The target was endoribonuclease Nob1 from Thermoplasmatales: MFVIDTSAILSRRISIADDNYIFTPGVISEIKKGKLKIILDSVPLNIKMPGIDSINAVIKAANETGDLHVLSNVDIEVIAMAYEIHGIIISDDYAIQNVARHMHIKYEGADLKTIDKKLKWRYRCTGCRRVYNDYIETCPVCGHKTKRFTYK

The starting binder was a 122-residue nanobody: QVQLQESGGGLVQPGGSLRLSCAASGFTISSYGMSWVRQAPGEGREWVSSIMAGDGSALYDDSVKGRFTIARDNVKNTLYLLMDSLKSDDTAVYYCVTVLRRGSSRGREEVWGQGTQVTVSS

The predicted pose of the binder on its target:
């Protein structure tokens, strides 16, 4: 089962009629105008709301990762739904992904063409410019910090 | 009583044409967005096309754009799907669907037709 965030609906060509996609009420409510609203208002959807215990678990995890201040209530709702059902989150939002990883929730990117790009996070030393494929905070050669980069 | 009933499915050759009809009763179709969805055996449901309440603006999935036309007749209270240049990939049961109330899961009244089979076979 996949739990779809708002940005994933806008950017990914998914069949919203598919039973494997779950939407939360907050995500549906964020689509207020346009062609997508017409589709969402006229097609049967698998809409579910997470329980309060799951929401509280996500708030705690987001506080621990430091992402709470950048997550909307709708974002928390999406993560909580995936936590509750052991589902997979579809989102390109880094804060959602970071909290999901902390909570051991699986996630995927929203754009099928960018799935391979999830595997391409690299780290570049700010001093000697060496590139590392795995996270490393401090360059072992020159001692400068690394920065994450990707070619998306 | 609210009801949707499809008709007009059948067996056609690739490149052929069909017109599906969806007769609605118990509500006025021009007041709501209406959609066609389809499902092939062993596959997930797939959105095909929608028509907007009010002005009747149409939306199509990319796989059918240019080949299918959604339309409604407000006098007959009937929704249509005109299908041209049919391909084997269009083989499915086609459903006429709508949602009479919007919002959270508690406020949605989802209405399905019984479906009509379209088979495209050489």
């Amino acid at each position: 089962m996949f739990v779809i965030d708002t940005s994933a609906i806008l950017s990914r060509r998914i069949s919203i009629a598919d039973d494997n996609y779950i939407f939360t009420p907050g995500v549906i409510s964020e689509i207020k105008k346009g062609k997508l609203k017409i589709i969402l208002d006229s097609v049967p959807l698998n809409i579910k709301m997470p329980g309060i215990d799951s929401i509280n678990a996500v708030i705690k995890a987001a506080n621990e990762t430091g992402d709470l201040h950048v997550l909307s209530n709708v974002d928390i709702e999406v993560i909580a739904m995936a936590y509750e059902i052991h589902g997979i989150i579809i989102s390109d939002d880094y804060a959602i992904q970071n909290v999901a990883r902390h909570m051991h929730i699986k996630y995927e990117g929203a754009d099928l063409k960018t799935i391979d790009k999830k595997l391409k996070w690299r780290y570049r030393c700010t001093g000697c410019r060496r590139v590392y494929n795995d996270y490393i905070e401090t360059c072992p050669v020159c001692g400068h910090k690394t920065k994450r980069f990707t070619y998306k | 009583q609210v009801q949707l009933q499809e008709s007009g499915g059948g067996l056609v050759q690739p490149g052929g044409s069909l017109r599906l009809s969806c007769a609605a009763s118990g509500f006025t179709i021009s007041s709501y967005g209406m959609s066609w969805v389809r499902q092939a055996p062993g596959e997930g449901r797939e959105w095909v096309s929608s028509i907007m309440a009010g002005d009747g603006s149409a939306l199509y999935d990319d796989s059918v754009k240019g080949r299918f036309t959604i339309a409604r007749d407000n006098v007959k209270n009937t929704l249509y799907l005109l299908m041209d240049s049919l391909k084997s990939d269009d083989t499915a049961v086609y459903y006429c669907v709508t949602v009479l109330r919007r919002g959270s899961s508690r406020g949605r009244e989802e209405v399905w037709g019984q479906g009509t089979q379209v088979t495209v076979s050489s």

The site centred on a target helix carrying K35 and I38 through S42, the following loop from V43 to I47, and a second stretch around S15 to D19. Numbering is sequential along each chain and follows no antibody scheme. The nanobody's S35, M52, L59, V99 and R102 met the helix, while V97, R108, E110 and W112 lay along the loop. Its framework residues R45 and W47 reached the second stretch.

All structures and outcomes here were computed, and none was measured experimentally. Each candidate was made from the current lead, initially the starting nanobody, and compared with it.

## Candidate 1: S35R and S105D

The model said S35R with S105D greatly weakened the interface. In CDR1, S35 had sat against target S42 and hydrogen-bonded to it, whereas S105 in CDR3 had no stable partner. The variant could not be placed reliably. Arginine may have been too long for the serine's space, though the two mutations were not separated.

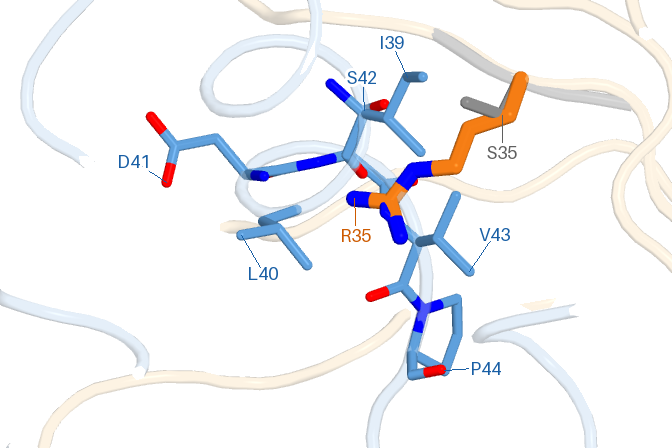
S35R overlaid on the lead's pose near target I39 to P44, with the old side chain gray, the new one orange and target residues blue. These views use one predicted model apiece and draw its polar contacts as dashes; a bond that most other predictions lack is treated as absent in the text.

## Candidate 2: V99I

V99I was predicted to be unfavorable for binding. This CDR3 valine had rested on target D41, S42 and V43, where the helix ends. Isoleucine adds just one carbon, yet no dependable pose emerged, which suggested little spare room there.

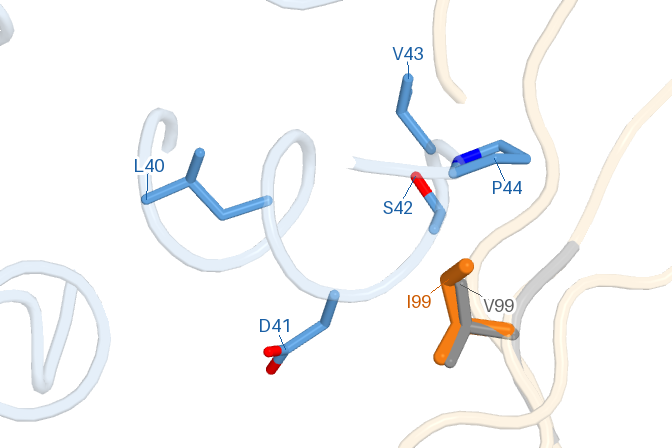
V99I overlaid on the lead's pose beside target L40 to P44.

## Candidate 3: S35D

For S35D, the model expected binding to fall sharply. The complex was too uncertain to read new contacts from. The small, neutral serine had fitted against target S42, and a carboxylate there would probably be costly to bury without a positive partner.

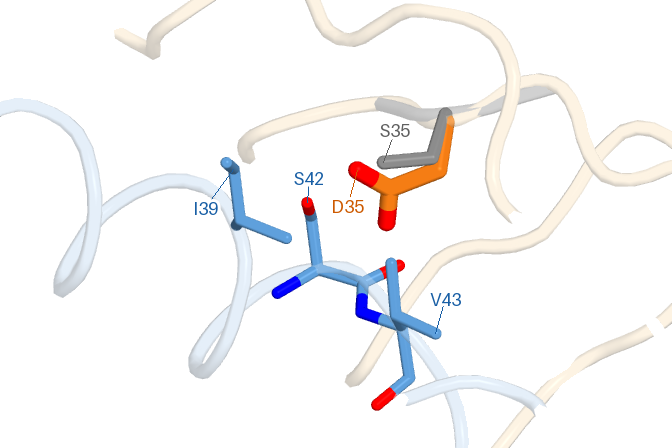
S35D overlaid on the lead's pose beside target I39, S42 and V43.

## Candidate 4: V99H and R102H

The variant with V99H and R102H was built from the current lead and was predicted to be much the weaker binder. Both CDR3 residues had touched target D41, with R102 forming a salt bridge. No reliable pose was found. A mostly neutral histidine would replace that charge poorly, and a ring might crowd position 99, so either mutation could have been responsible.

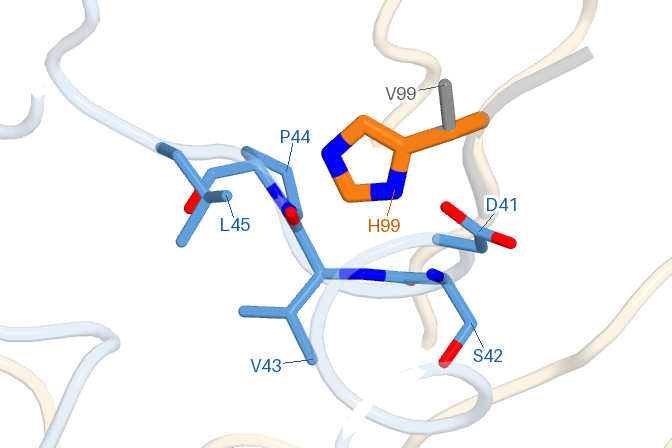
V99H overlaid on the lead's pose beside target D41 to L45.

## Candidate 5: T98S and E110I

Put simply, T98S with E110I made the modelled binder stick far less tightly. In CDR3, T98 had only grazed target S42, while E110 had lain against target P44 and hydrogen-bonded to the L45 backbone. A branched hydrocarbon may suit that partly polar edge badly, but with two mutations and no trustworthy pose, this remained a guess.

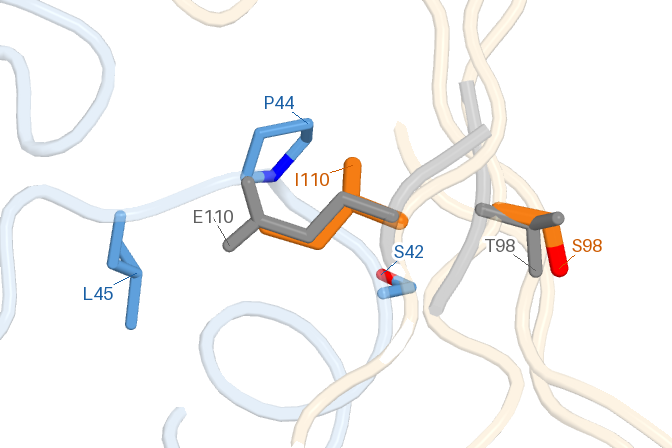
E110I and T98S overlaid on the lead's pose beside target S42, P44 and L45.

## Candidate 6: G33Y and V97S

The variant with G33Y and V97S was expected to show much weaker binding than the current lead. G33 in CDR1 had just brushed target S42, and V97 in CDR3 had contacted the ring of target P44. The pair added bulk beside the helix and removed nonpolar surface beside the loop. Either might explain why the model settled on no clear arrangement.

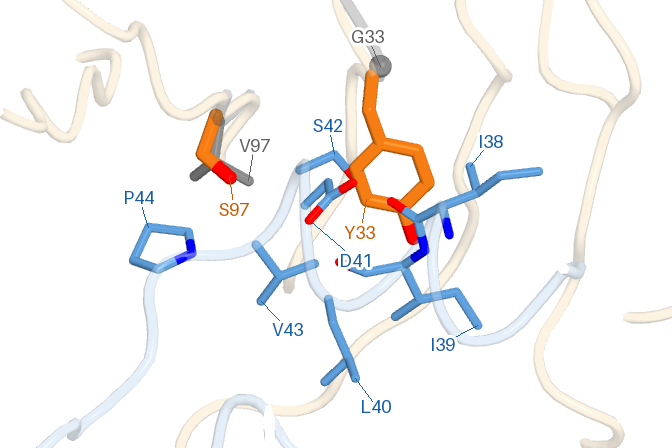
G33Y and V97S overlaid on the lead's pose beside target I38 to P44.

## Candidate 7: S50F

According to the model, S50F severely weakened the interface. S50 in CDR2 had made only glancing contact with target I39 and S42. Phenylalanine can pair well with isoleucine, but this variant had no convincing pose, so the gap was probably too narrow for a ring.

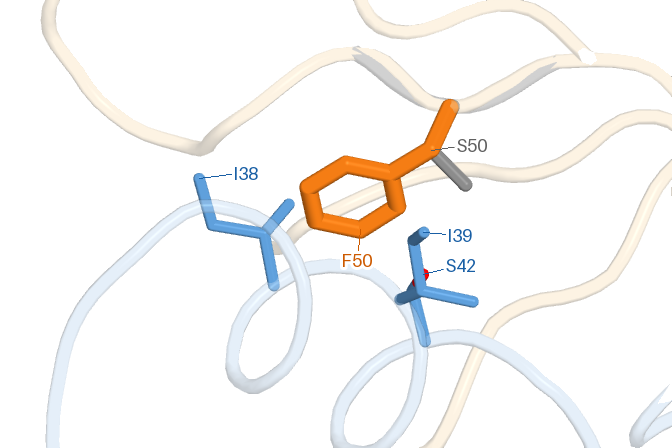
S50F overlaid on the lead's pose beside target I38, I39 and S42.

## Candidate 8: M52D and S104I

M52D with S104I was predicted to be strongly favorable for binding, and both were carried forward. In CDR2, D52 lay against target I38 as the methionine had. Position 104 in CDR3 had no consistent target contact before or after. The contacts did not explain the gain, and neither mutation could be credited alone.

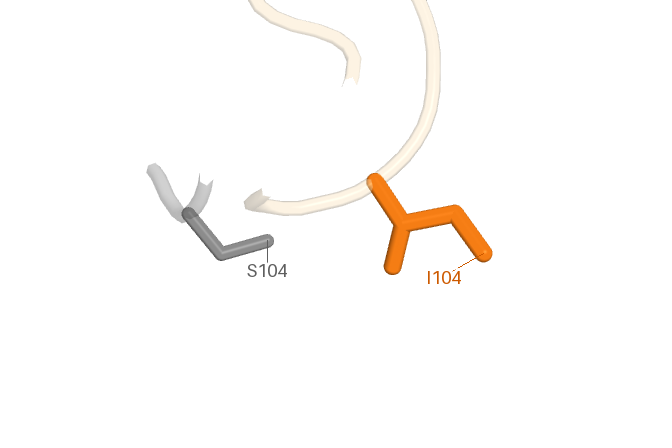
S104I, with the previous binder overlaid on the new pose and no target residue near enough to draw.

## Candidate 9: G33E and R108K

For G33E with R108K, the model expected binding to drop steeply, and the lead stood. R108 in CDR3 had hydrogen-bonded to the backbone of target L40 and V43 while lying across L45 and I47. Lysine keeps the charge but is less able to bridge carbonyls, and glutamate at 33 would bring bulk and charge near target S42. Without a reliable pose, both explanations stayed open.

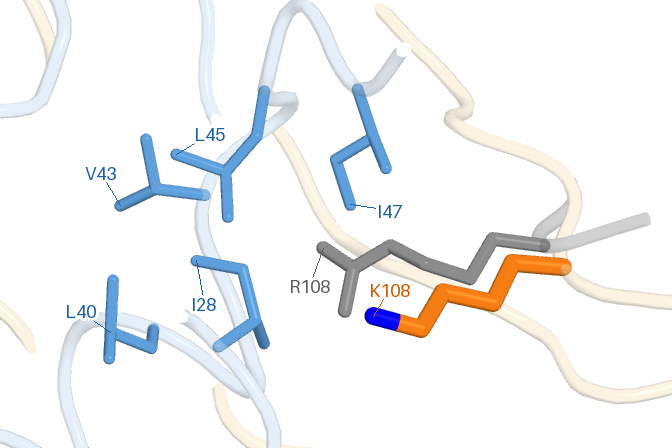
R108K overlaid on the lead's pose beside target I28, L40, V43, L45 and I47.

## Candidate 10: S105W and E110D

Built from the current lead, the variant with S105W and E110D was predicted to be the stronger binder and took its place. W105 reached target P25, I47 and M49, a nonpolar patch the serine had not engaged. The shorter D110 stayed on target P44 but gave up the hydrogen bond to L45, and the binder's V99 gained contact with P44. That bond was apparently dispensable, although which mutation drove the improvement was unresolved.

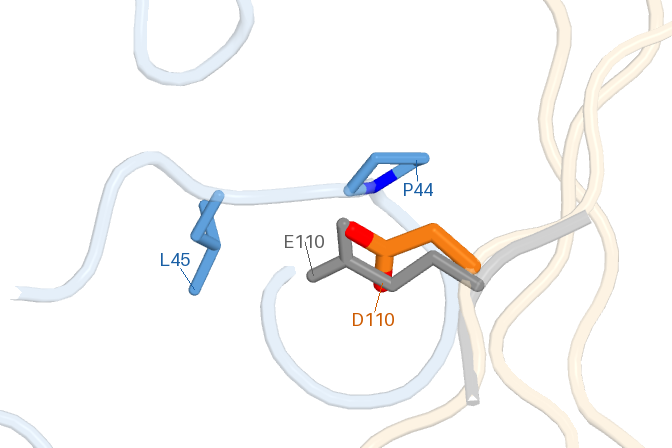
E110D beside target P44 and L45.

## Candidate 11: V97S and W105F

In short, V97S with W105F made the binder stick less tightly in the model, and neither was kept. The pose shifted, with S97 still on target P44 and newly hydrogen-bonded to the S42 backbone, and framework V37 meeting target V43. However, F105 had no lasting hold on the nonpolar patch, and the binder's V99 left target P44. The new contacts evidently did not offset the pair's cost.

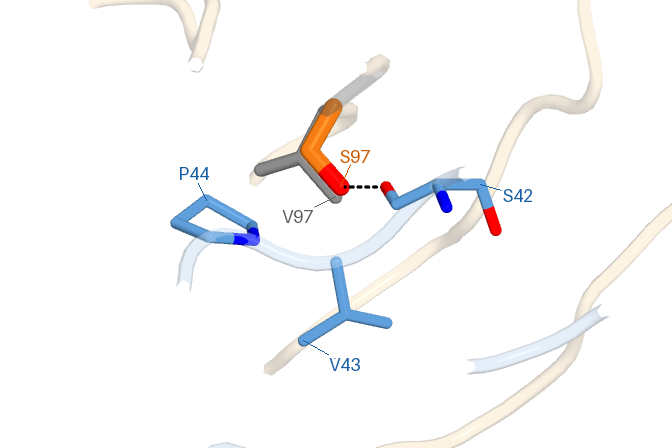
V97S beside target S42, V43 and P44, with the previous binder overlaid on the new pose.

## Candidate 12: S35Y and L59V

The variant with S35Y and L59V was expected to bind far more weakly than the current lead. It could not be positioned with confidence. Valine might fall short of target K35, I38 and I39, which L59 in CDR2 had covered. Tyrosine, like arginine and aspartate before it, was plausibly too large to replace the binder's S35 against target S42.

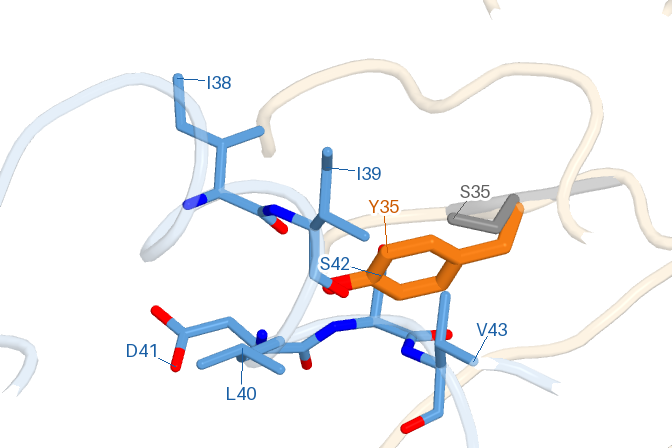
S35Y overlaid on the lead's pose beside target I38 to V43.

## Candidate 13: D52L

The model said D52L weakened the interface, so aspartate stayed. Leucine still touched target I38, but the binder's S35 lost its packing against target S42. Position 52 therefore mattered in its own right, perhaps through how the neighbouring CDR1 was seated, and a hydrophobic partner for I38 brought no advantage.

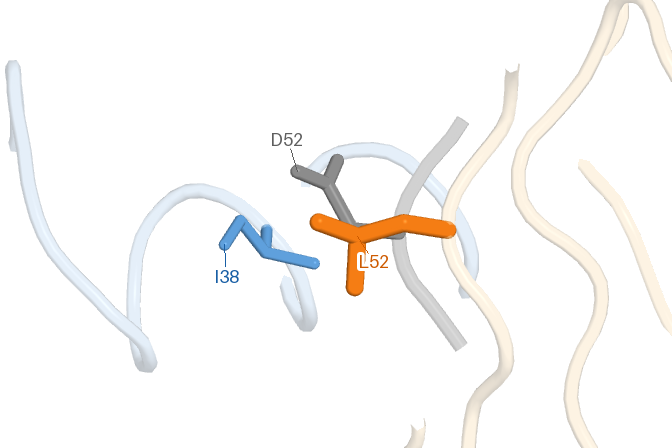
D52L beside target I38.

## Candidate 14: M34S and D52Q

M34S with D52Q was computed to be highly unfavorable for binding and was not retained. Position 34 in CDR1 still skimmed target S42, and Q52 still met target I38. Elsewhere, the binder's S35 traded packing on S42 for a hydrogen bond to its backbone, and W47 gained target V43, while V99 lost target P44 and W105 lost target I47. This looked like a diffuse change in fit, attributable to neither mutation alone.

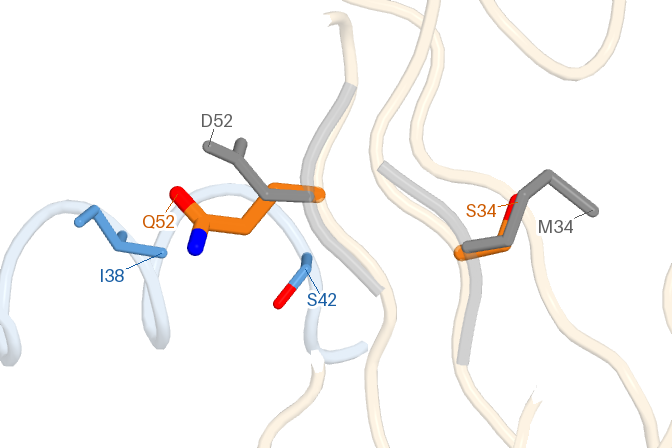
D52Q and M34S beside target I38 and S42, with the previous binder overlaid on the new pose.

## Candidate 15: D110N

For D110N, the model expected binding to rise, and this became the current lead. N110 remained on target P44, but the pose shifted. Framework E46 met target I14, and W47 settled against target R13 and formed a main-chain hydrogen bond with I14. A contact that I104 had by then made with target P25 was lost. Removing a negative charge may have allowed this reseating, with the new contacts forming away from the mutation.

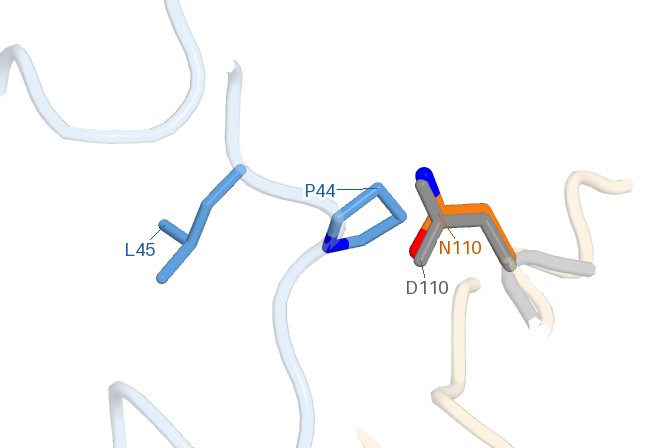
D110N beside target P44 and L45.

## Candidate 16: V111L

The V111L variant, made from the current lead, was predicted to be neither clearly stronger nor weaker and was not adopted. V111 in CDR3 had scarcely reached target P44, and leucine made no persistent contact. The binder's E43 gained a salt bridge to target K118, I104 met target S29 and R108 met target L45, while V99 lost target P44. These changes seemed to amount to little.

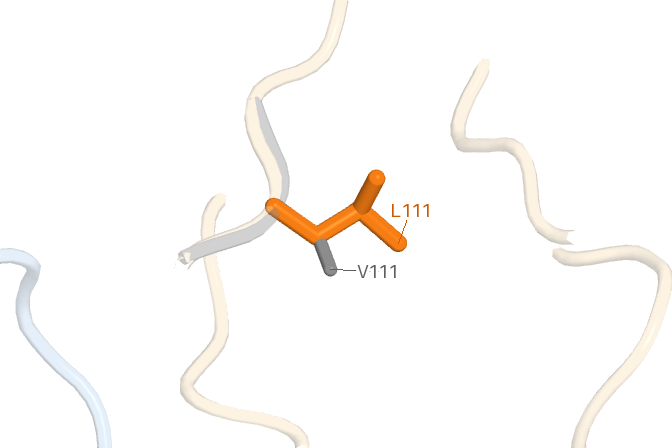
V111L, with the previous binder overlaid on the new pose and no target residue near enough to draw.

## Candidate 17: W105M

Put simply, W105M left the modelled binder sticking about as before, and tryptophan stayed. Methionine did not maintain the contacts with target P25, I47 and M49. Losing them at no evident cost suggested that this patch contributed less than its appearance implied.

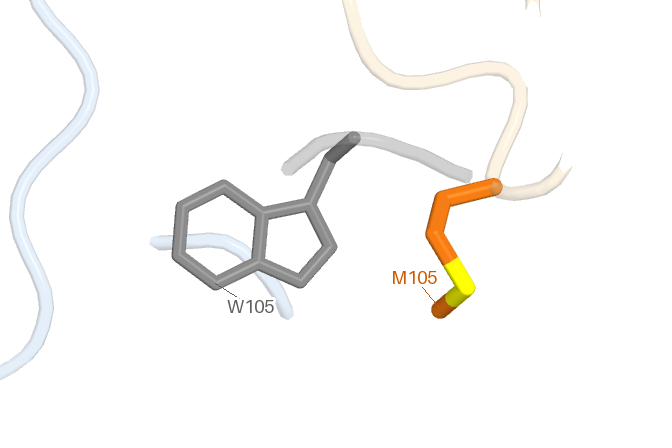
W105M, with the previous binder overlaid on the new pose and no target residue near enough to draw.

## The final design

The overall best was candidate 15, which carried M52D, S104I, S105W and E110N relative to the start. It was predicted to bind far better than the starting nanobody, and its interface was modelled with confidence.

Its sequence was: QVQLQESGGGLVQPGGSLRLSCAASGFTISSYGMSWVRQAPGEGREWVSSIDAGDGSALYDDSVKGRFTIARDNVKNTLYLLMDSLKSDDTAVYYCVTVLRRGIWRGRENVWGQGTQVTVSS

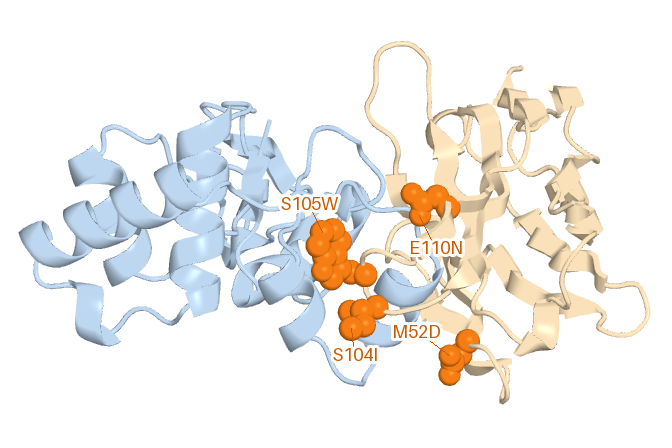
The whole final complex, with the target pale blue, the binder pale orange and the side chains that differ from the start as orange spheres.

The predictions favored a close fit around target I38 to P44. On the binder, that meant a small hydroxyl at 35 for target S42, compact valines at 97 and 99 joining W112 around target P44, and L59 across the helix. R108 tied down the backbone of target L40 and V43. Of these, only S35 and V99 were tested singly.

Around that core, framework E46, W47 and D61 covered target I14, and the binder's R45 and D62 formed salt bridges with target D19 and R13, respectively. R101 paired with target D41, as R102 had initially, despite lying near the like charge of target K37.

The model preferred aspartate to leucine at binder position 52 and asparagine to aspartate at 110, while tolerating methionine at 105 and leucine at 111. Every candidate that enlarged position 33, 35, 50 or 99 fared worse, alone or with another mutation. The predictions thus favored keeping those side chains small and avoiding added bulk or charge where the nanobody closed around target S42.